# Reshaping a nanobody against phosphoribosyl-ATP pyrophosphatase

Target, phosphoribosyl-ATP pyrophosphatase: MSGAGEEDTFEKLYGIILDRLERRPEGSYTASLADRGMGHVARKVGEEAAELMVAALTGEGVAAEAADLIYHVLVLLAMTGVGLEGLKAELERRMPGAGDVGDGKKS

Starting nanobody: QVQLVESGGGLVQAGDSLRLSCAASGLTFRNYFMGWFRQAPGREREFVASIEGKTGDTYGTDSVKGRFAISRDNAKNTMYLQMNSLKPEDTAVYYCAALRFDLVDFVPLYWGQGTQVTVSS

Modelled complex:
Amino acid sequence: MSGAGEEDTFEKLYGIILDRLERRPEGSYTASLADRGMGHVARKVGEEAAELMVAALTGEGVAAEAADLIYHVLVLLAMTGVGLEGLKAELERRMPGAGDVGDGKKS
Amino acid sequence: QVQLVESGGGLVQAGDSLRLSCAASGLTFRNYFMGWFRQAPGREREFVASIEGKTGDTYGTDSVKGRFAISRDNAKNTMYLQMNSLKPEDTAVYYCAALRFDLVDFVPLYWGQGTQVTVSS
Repeated sequence: MSGAGEEDTFEKLYGIILDRLERRPEGSYTASLADRGMGHVARKVGEEAAELMVAALTGEGVAAEAADLIYHVLVLLAMTGVGLEGLKAELERRMPGAGDVGDGKKS
Repeated sequence: QVQLVESGGGLVQAGDSLRLSCAASGLTFRNYFMGWFRQAPGREREFVASIEGKTGDTYGTDSVKGRFAISRDNAKNTMYLQMNSLKPEDTAVYYCAALRFDLVDFVPLYWGQGTQVTVSS
């Protein structure tokens, strides 16, 4: 088996997001986002995308703004039921090699 | 270097209103989530409400929804908690905090000293 079985940072983050959406503990930003609803989370995704654009053009804070965007995207994926696995499957379907679908009979 | 100073606490009767203030020095509210927490006697500290300095988006715990409103004035570097329809169970020490978005939770970085709110029945 490969390093894919080791939890990467995105899988770890997604697991934490799921925990917060399920338990809804006080003081959780993730739980608070969900309470505001999917439309609010979708708006946050747009806002963070704009912040990342500014960061890229100024050359400052790019990793931080990218992390903020990715986090909110993952919350939205959890709330829609698509999840991280749905995203990964879609990306893999489009990657070179995996796109050779007659070959790649992956899972 | 960073200081957060709460004010506005006191003794009131059920049904009354109070407004808490939190003035900051050594940090700029626009760059933080700011929040109010409270700790009642014999209980753990609990989150009450927060506001994102940049956008003004607010978040609050269910038990105070509709009764408490958080706001801020970035020009004065001050945050407020308007508390209406107070109940005896709102009795607690109220703390303001500067928070960081970190791994999906509000993470307090700096705390004020606290201000006592007592609501008699």

The target site is mostly helical. It includes a loop at E26–S28, the aromatic residues Y29 and Y71, and charged residues such as R20, R43, K44, E47 and D68. Numbering runs sequentially along each chain, not by an antibody scheme.

All structures and outcomes here are computed, and none has been tested experimentally. Each step makes replacements in the nanobody and is compared with the current lead, initially the starting design.

## E52A, F101Y, D105H and F106L

Binder E52 and D105 form salt bridges with target K44 and R20, while F101 and F106 both pack on target Y29. What happens when all four change?

The design ranks far lower and has no reliable pose. Losing the salt bridges is a plausible cause, but the replacements cannot be judged separately.

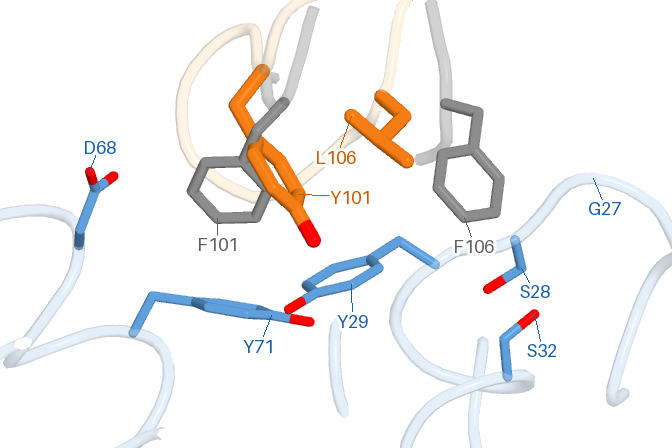
F101Y and F106L, laid onto the earlier pose, near target G27, Y29 and Y71, with old side chains gray, new ones orange and target residues blue. The close-ups each come from a single predicted structure, whose polar contacts are dashed; only those that persist from model to model count as bonds in the text.

## Y59D and D105Q

Binder Y59 lies against target Y29, S32, R36 and H40, and D105 pairs with target R20. How do aspartate and glutamine fare?

The calculation strongly disfavors them and cannot place the nanobody confidently. Aspartate probably cannot cover the ring's broad patch, and glutamine has no charge to offer R20.

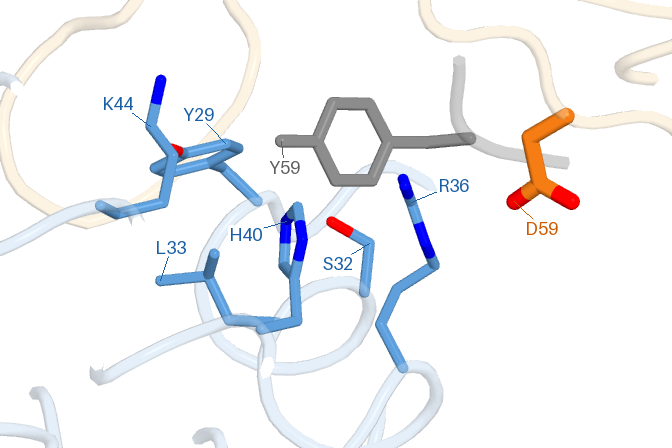
Y59D with target Y29, S32, R36 and H40.

## E52Q, K54R, D105N and F106H

Binder E52, K54 and D105 pair with target K44, E51 and R20, and F106 covers target G27–Y29. What do these related side chains do?

They are expected to hurt badly, and no dependable pose emerges. The amides keep the acids' shapes without their charges, which may matter here.

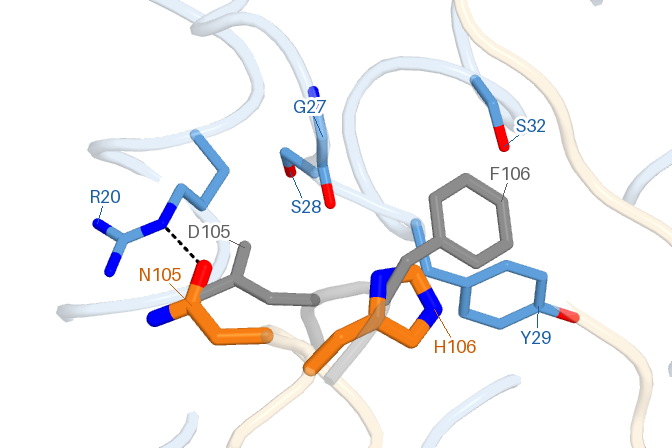
F106H and D105N with target R20, G27, S28 and Y29.

## T58N and F101R

The backbone of binder T58 hydrogen-bonds to target R36, and F101 rests on target Y29, D68 and Y71. What follows from asparagine and arginine?

The design is predicted to bind far better and becomes the current lead. N58 keeps the backbone bond, while R101 still packs on Y29 and forms a salt bridge with D68. Giving that acid a positive partner is the likeliest reason, though neither replacement is tested alone.

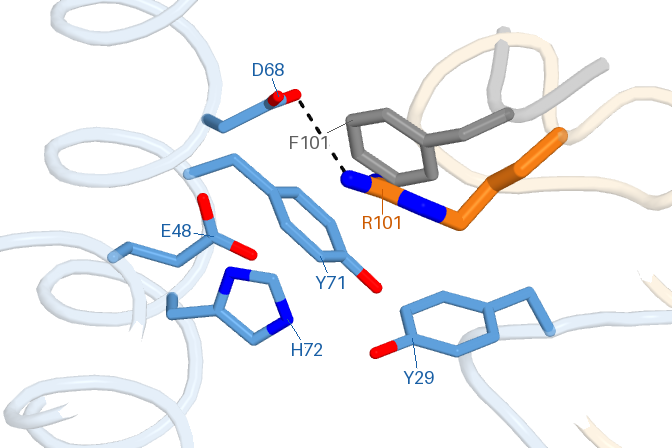
F101R with target Y29, D68 and Y71.

## F106W and P108A

Binder F106 packs on target G27–Y29 and bonds backbone to backbone with G27, whereas P108 has no lasting contact. How do tryptophan and alanine compare?

The pair ranks higher and is carried forward. W106 keeps those contacts and also reaches target S32, while A108 makes none. The wider ring may cover the surface better, though alanine could also alter the loop.

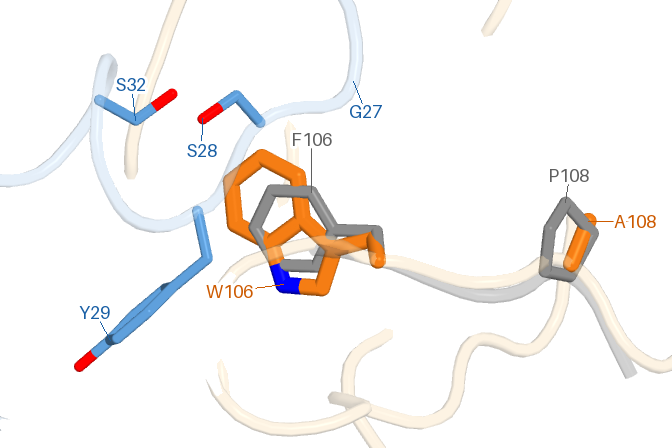
F106W and P108A with target G27, S28, Y29 and S32.

## D102S and L103Y

In CDR3, binder D102 has no stable contact, and L103 packs on target L13 and Y71. What do serine and tyrosine bring?

They are strongly disfavored by the calculation. S102 meets target D68, but Y103 only grazes Y29 and Y71, and binder R101 and W106 lose some packing. The loop seems to sit less snugly.

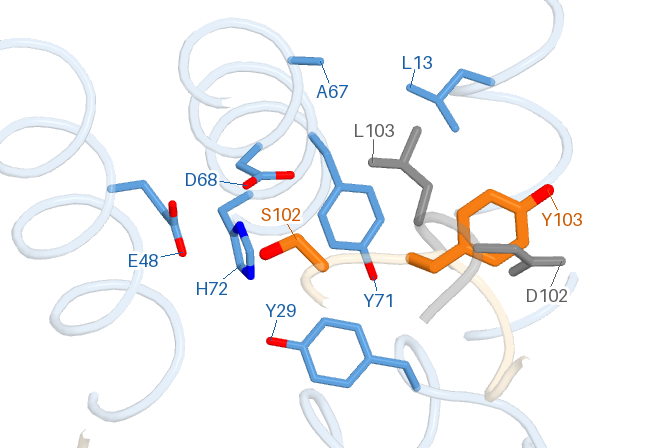
L103Y and D102S with target L13, Y29, D68 and Y71.

## Y32I and L103Y

Binder Y32, in CDR1, has no regular partner on the target. What if it changes along with L103, which touches target L13 and Y71?

This design ranks far below the current lead. I32 makes no contact, while Y103 trades L13 for packing on A67 and a backbone hydrogen bond to Y71. These contacts do not readily explain so large a drop.

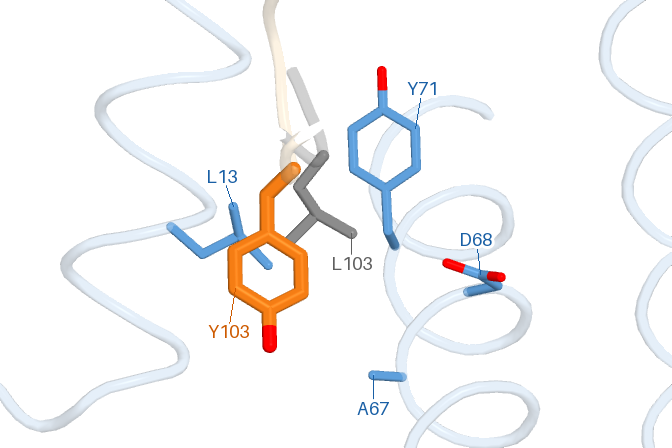
L103Y with target L13, A67, D68 and Y71.

## D57N, N58Q, R101Y and L103I

Binder D57 pairs with target R43 and K44, N58 bonds to R36, R101 pairs with D68, and L103 touches L13 and Y71. What is the effect of replacing them together?

Predicted binding is much worse. Q58 keeps the backbone bond and Y101 hydrogen-bonds to target E48, but I103 only brushes Y29. The salt bridges from 57 and 101 disappear, probably a major cost.

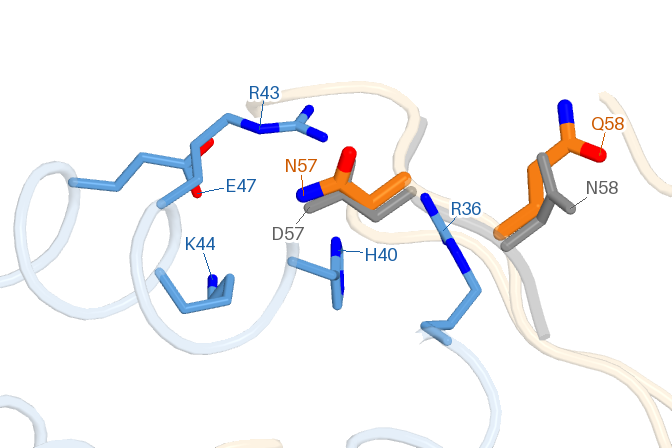
D57N and N58Q with target R36, H40, R43 and K44.

## Y32I, G53L, L99M and L103Y

Binder Y32, G53 and L99 have no steady hold on the target, while L103 packs on its L13 and Y71. How does this combination do?

It is favored by the calculation and becomes the current lead. Y103 now lies against target A67, D68 and Y71. Since Y32I with L103Y alone fares poorly, G53L, L99M or both make the difference. Neither touches the target steadily, so they may act by shaping the loops.

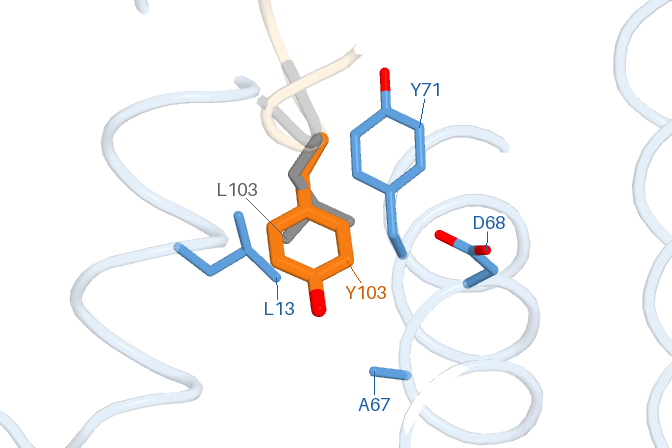
L103Y with target L13, A67, D68 and Y71.

## D57T, Y103I, V104T and D105A

Binder D57 and D105 pair with target bases, Y103 covers target A67, D68 and Y71, and V104 packs on I16 and Y71. Where do these replacements leave the design?

It ranks far lower. I103 and T104 still pack, but T57 and A105 hardly reach the target. The missing salt bridges are the likeliest explanation.

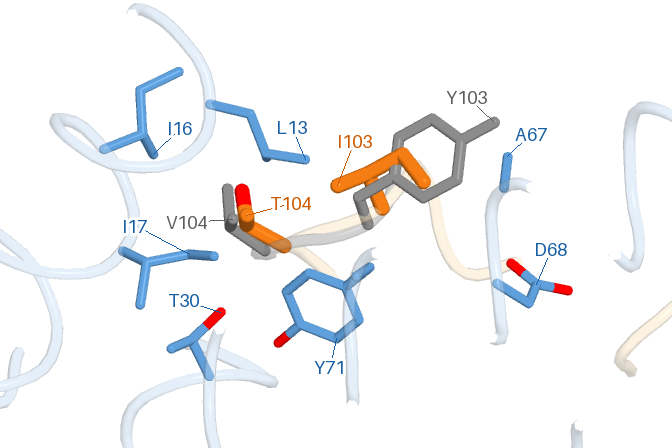
V104T and Y103I with target I16, T30, A67 and Y71.

## D57E and Y103W

Binder D57 contacts target H40, R43 and K44, and Y103 covers A67, D68 and Y71. What does enlarging both do?

It is expected to hurt. W103 touches the same residues, but E57 keeps K44 while losing R43 and H40, and binder V104 loses Y71. Length appears to matter as well as charge.

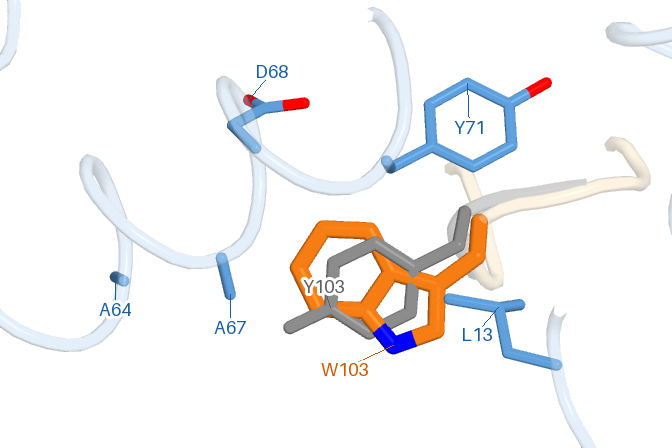
Y103W with target A67, D68 and Y71.

## E52I, R101V, Y103F and V104T

Binder E52 and R101 pair with target K44 and D68, while Y103 and V104 both touch target Y71. How does this set compare?

The calculation strongly disfavors it and finds no trustworthy pose. Hydrophobic side chains cannot supply the salt bridges at 52 and 101, which may be why.

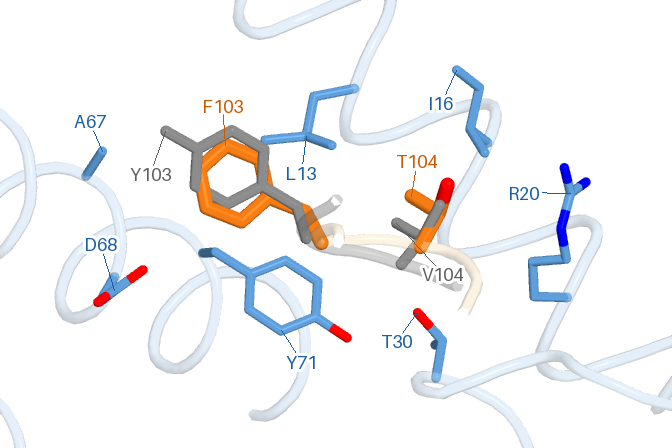
V104T and Y103F with target I16, T30, A67 and Y71.

## R30T and V104L

Binder R30 has no persistent contact. V104 packs on target I16 and Y71, its backbone bonding to target S28–T30. What do threonine and leucine change?

The design is predicted to bind much worse. L104 gains target L13 but loses some backbone bonding, including that to S28. Its extra bulk may displace the loop, though R30T could also contribute.

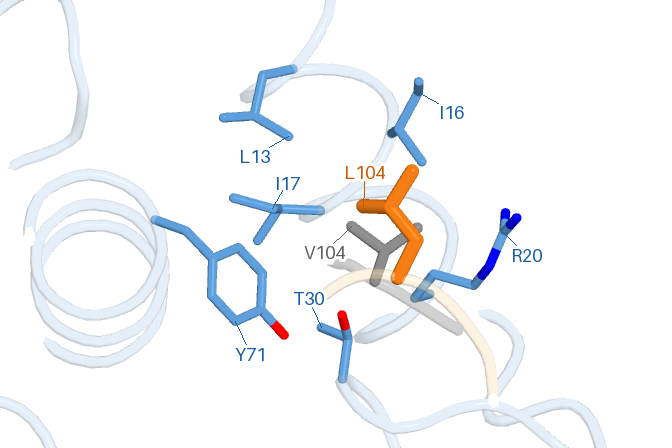
V104L with target L13, I16, T30 and Y71.

## D57Q and V104D

Binder D57 pairs with target R43 and K44, and V104 sits against target I16 and Y71. What if the acid moves from 57 to 104?

The ranking falls steeply. D104 gains a salt bridge with target R20 and new hydrogen bonds but leaves I16 and Y71, while Q57 bonds only to target E47. These gains apparently cannot repay the lost packing and charge pairs.

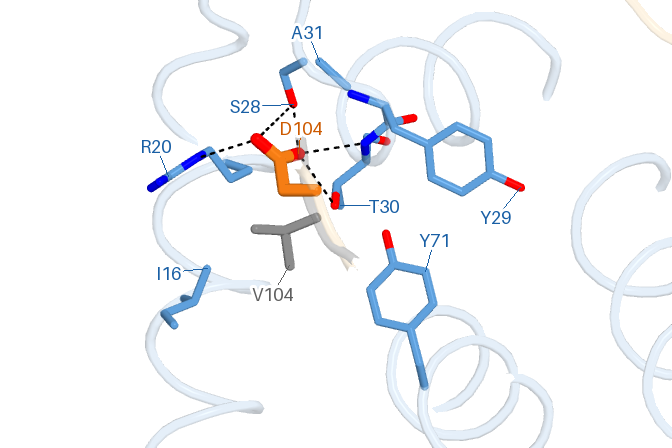
V104D with target I16, R20, S28, T30 and Y71.

## D57I and D105E

Binder D57 pairs with target R43 and K44, and D105 with R20. How do isoleucine and glutamate perform?

They are expected to hurt considerably. E105 keeps R20 and adds a hydrogen bond to target S28, whereas I57 merely packs on H40. That points toward the lost charge at 57, without isolating it.

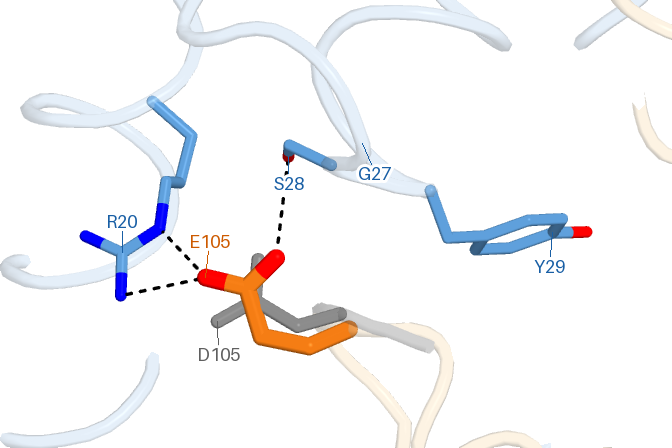
D105E with target R20, S28 and Y29.

## E52K and Y103S

Binder E52 pairs with target K44, and Y103 covers target A67, D68 and Y71. What comes of lysine and serine?

The design ranks far lower, with no convincing pose. Lysine would probably repel K44, and serine offers little surface for packing.

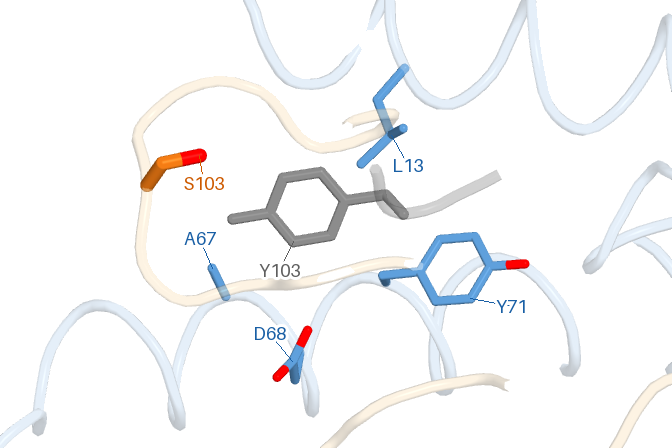
Y103S, laid onto the earlier pose, with target A67, D68 and Y71.

## R101I and Y103L

Binder R101 and Y103 both contact target D68, one by charge and the other by packing. What happens with aliphatic side chains?

Predicted binding is worse. I101 keeps target Y29 but loses the salt bridge, and L103 packs on target L13 and I16 instead. Leaving D68 without either partner is a plausible cost.

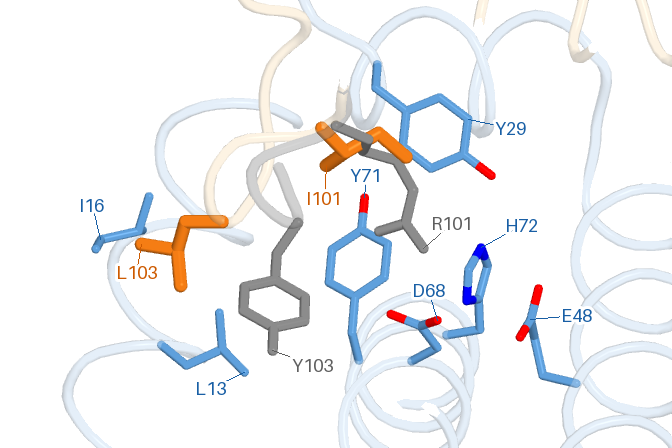
Y103L and R101I with target L13, I16, Y29 and D68.

## What the target wants

The best design carries Y32I, G53L, T58N, L99M, F101R, L103Y, F106W and P108A. It ranks far above the start, and its predicted interface is confident.

Final nanobody: QVQLVESGGGLVQAGDSLRLSCAASGLTFRNIFMGWFRQAPGREREFVASIELKTGDNYGTDSVKGRFAISRDNAKNTMYLQMNSLKPEDTAVYYCAAMRRDYVDWVALYWGQGTQVTVSS

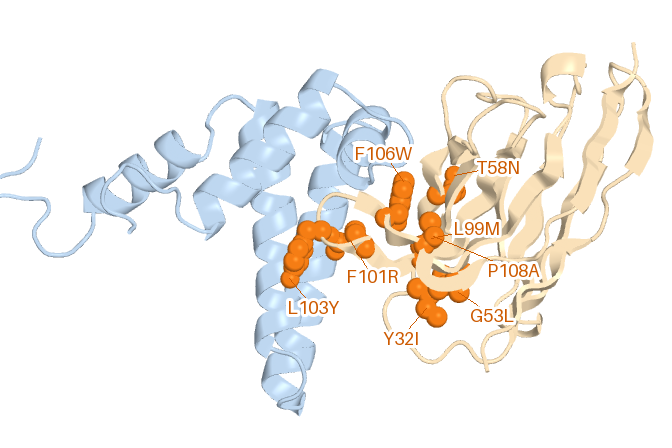
The final complex, with the target pale blue, the binder pale orange and changed side chains as orange spheres.

The predictions favor matched charges: binder E52 and D57 against target K44 and R43, K54 against E51, R101 against D68, and D105 against R20. They also favor aromatic cover, with binder Y59 and W106 around target Y29 and S32, and a compact hydrophobic V104 against target I16 and Y71, its backbone bonded to S28–T30. Binder Y103 is favored only in the company of G53L and L99M, so residues outside the interface matter too.

The calculations discourage removing or reversing those charges, lengthening D57, shrinking the aromatic residues, and making position 104 bulkier or polar. Because every step combines replacements, each of these preferences remains an inference.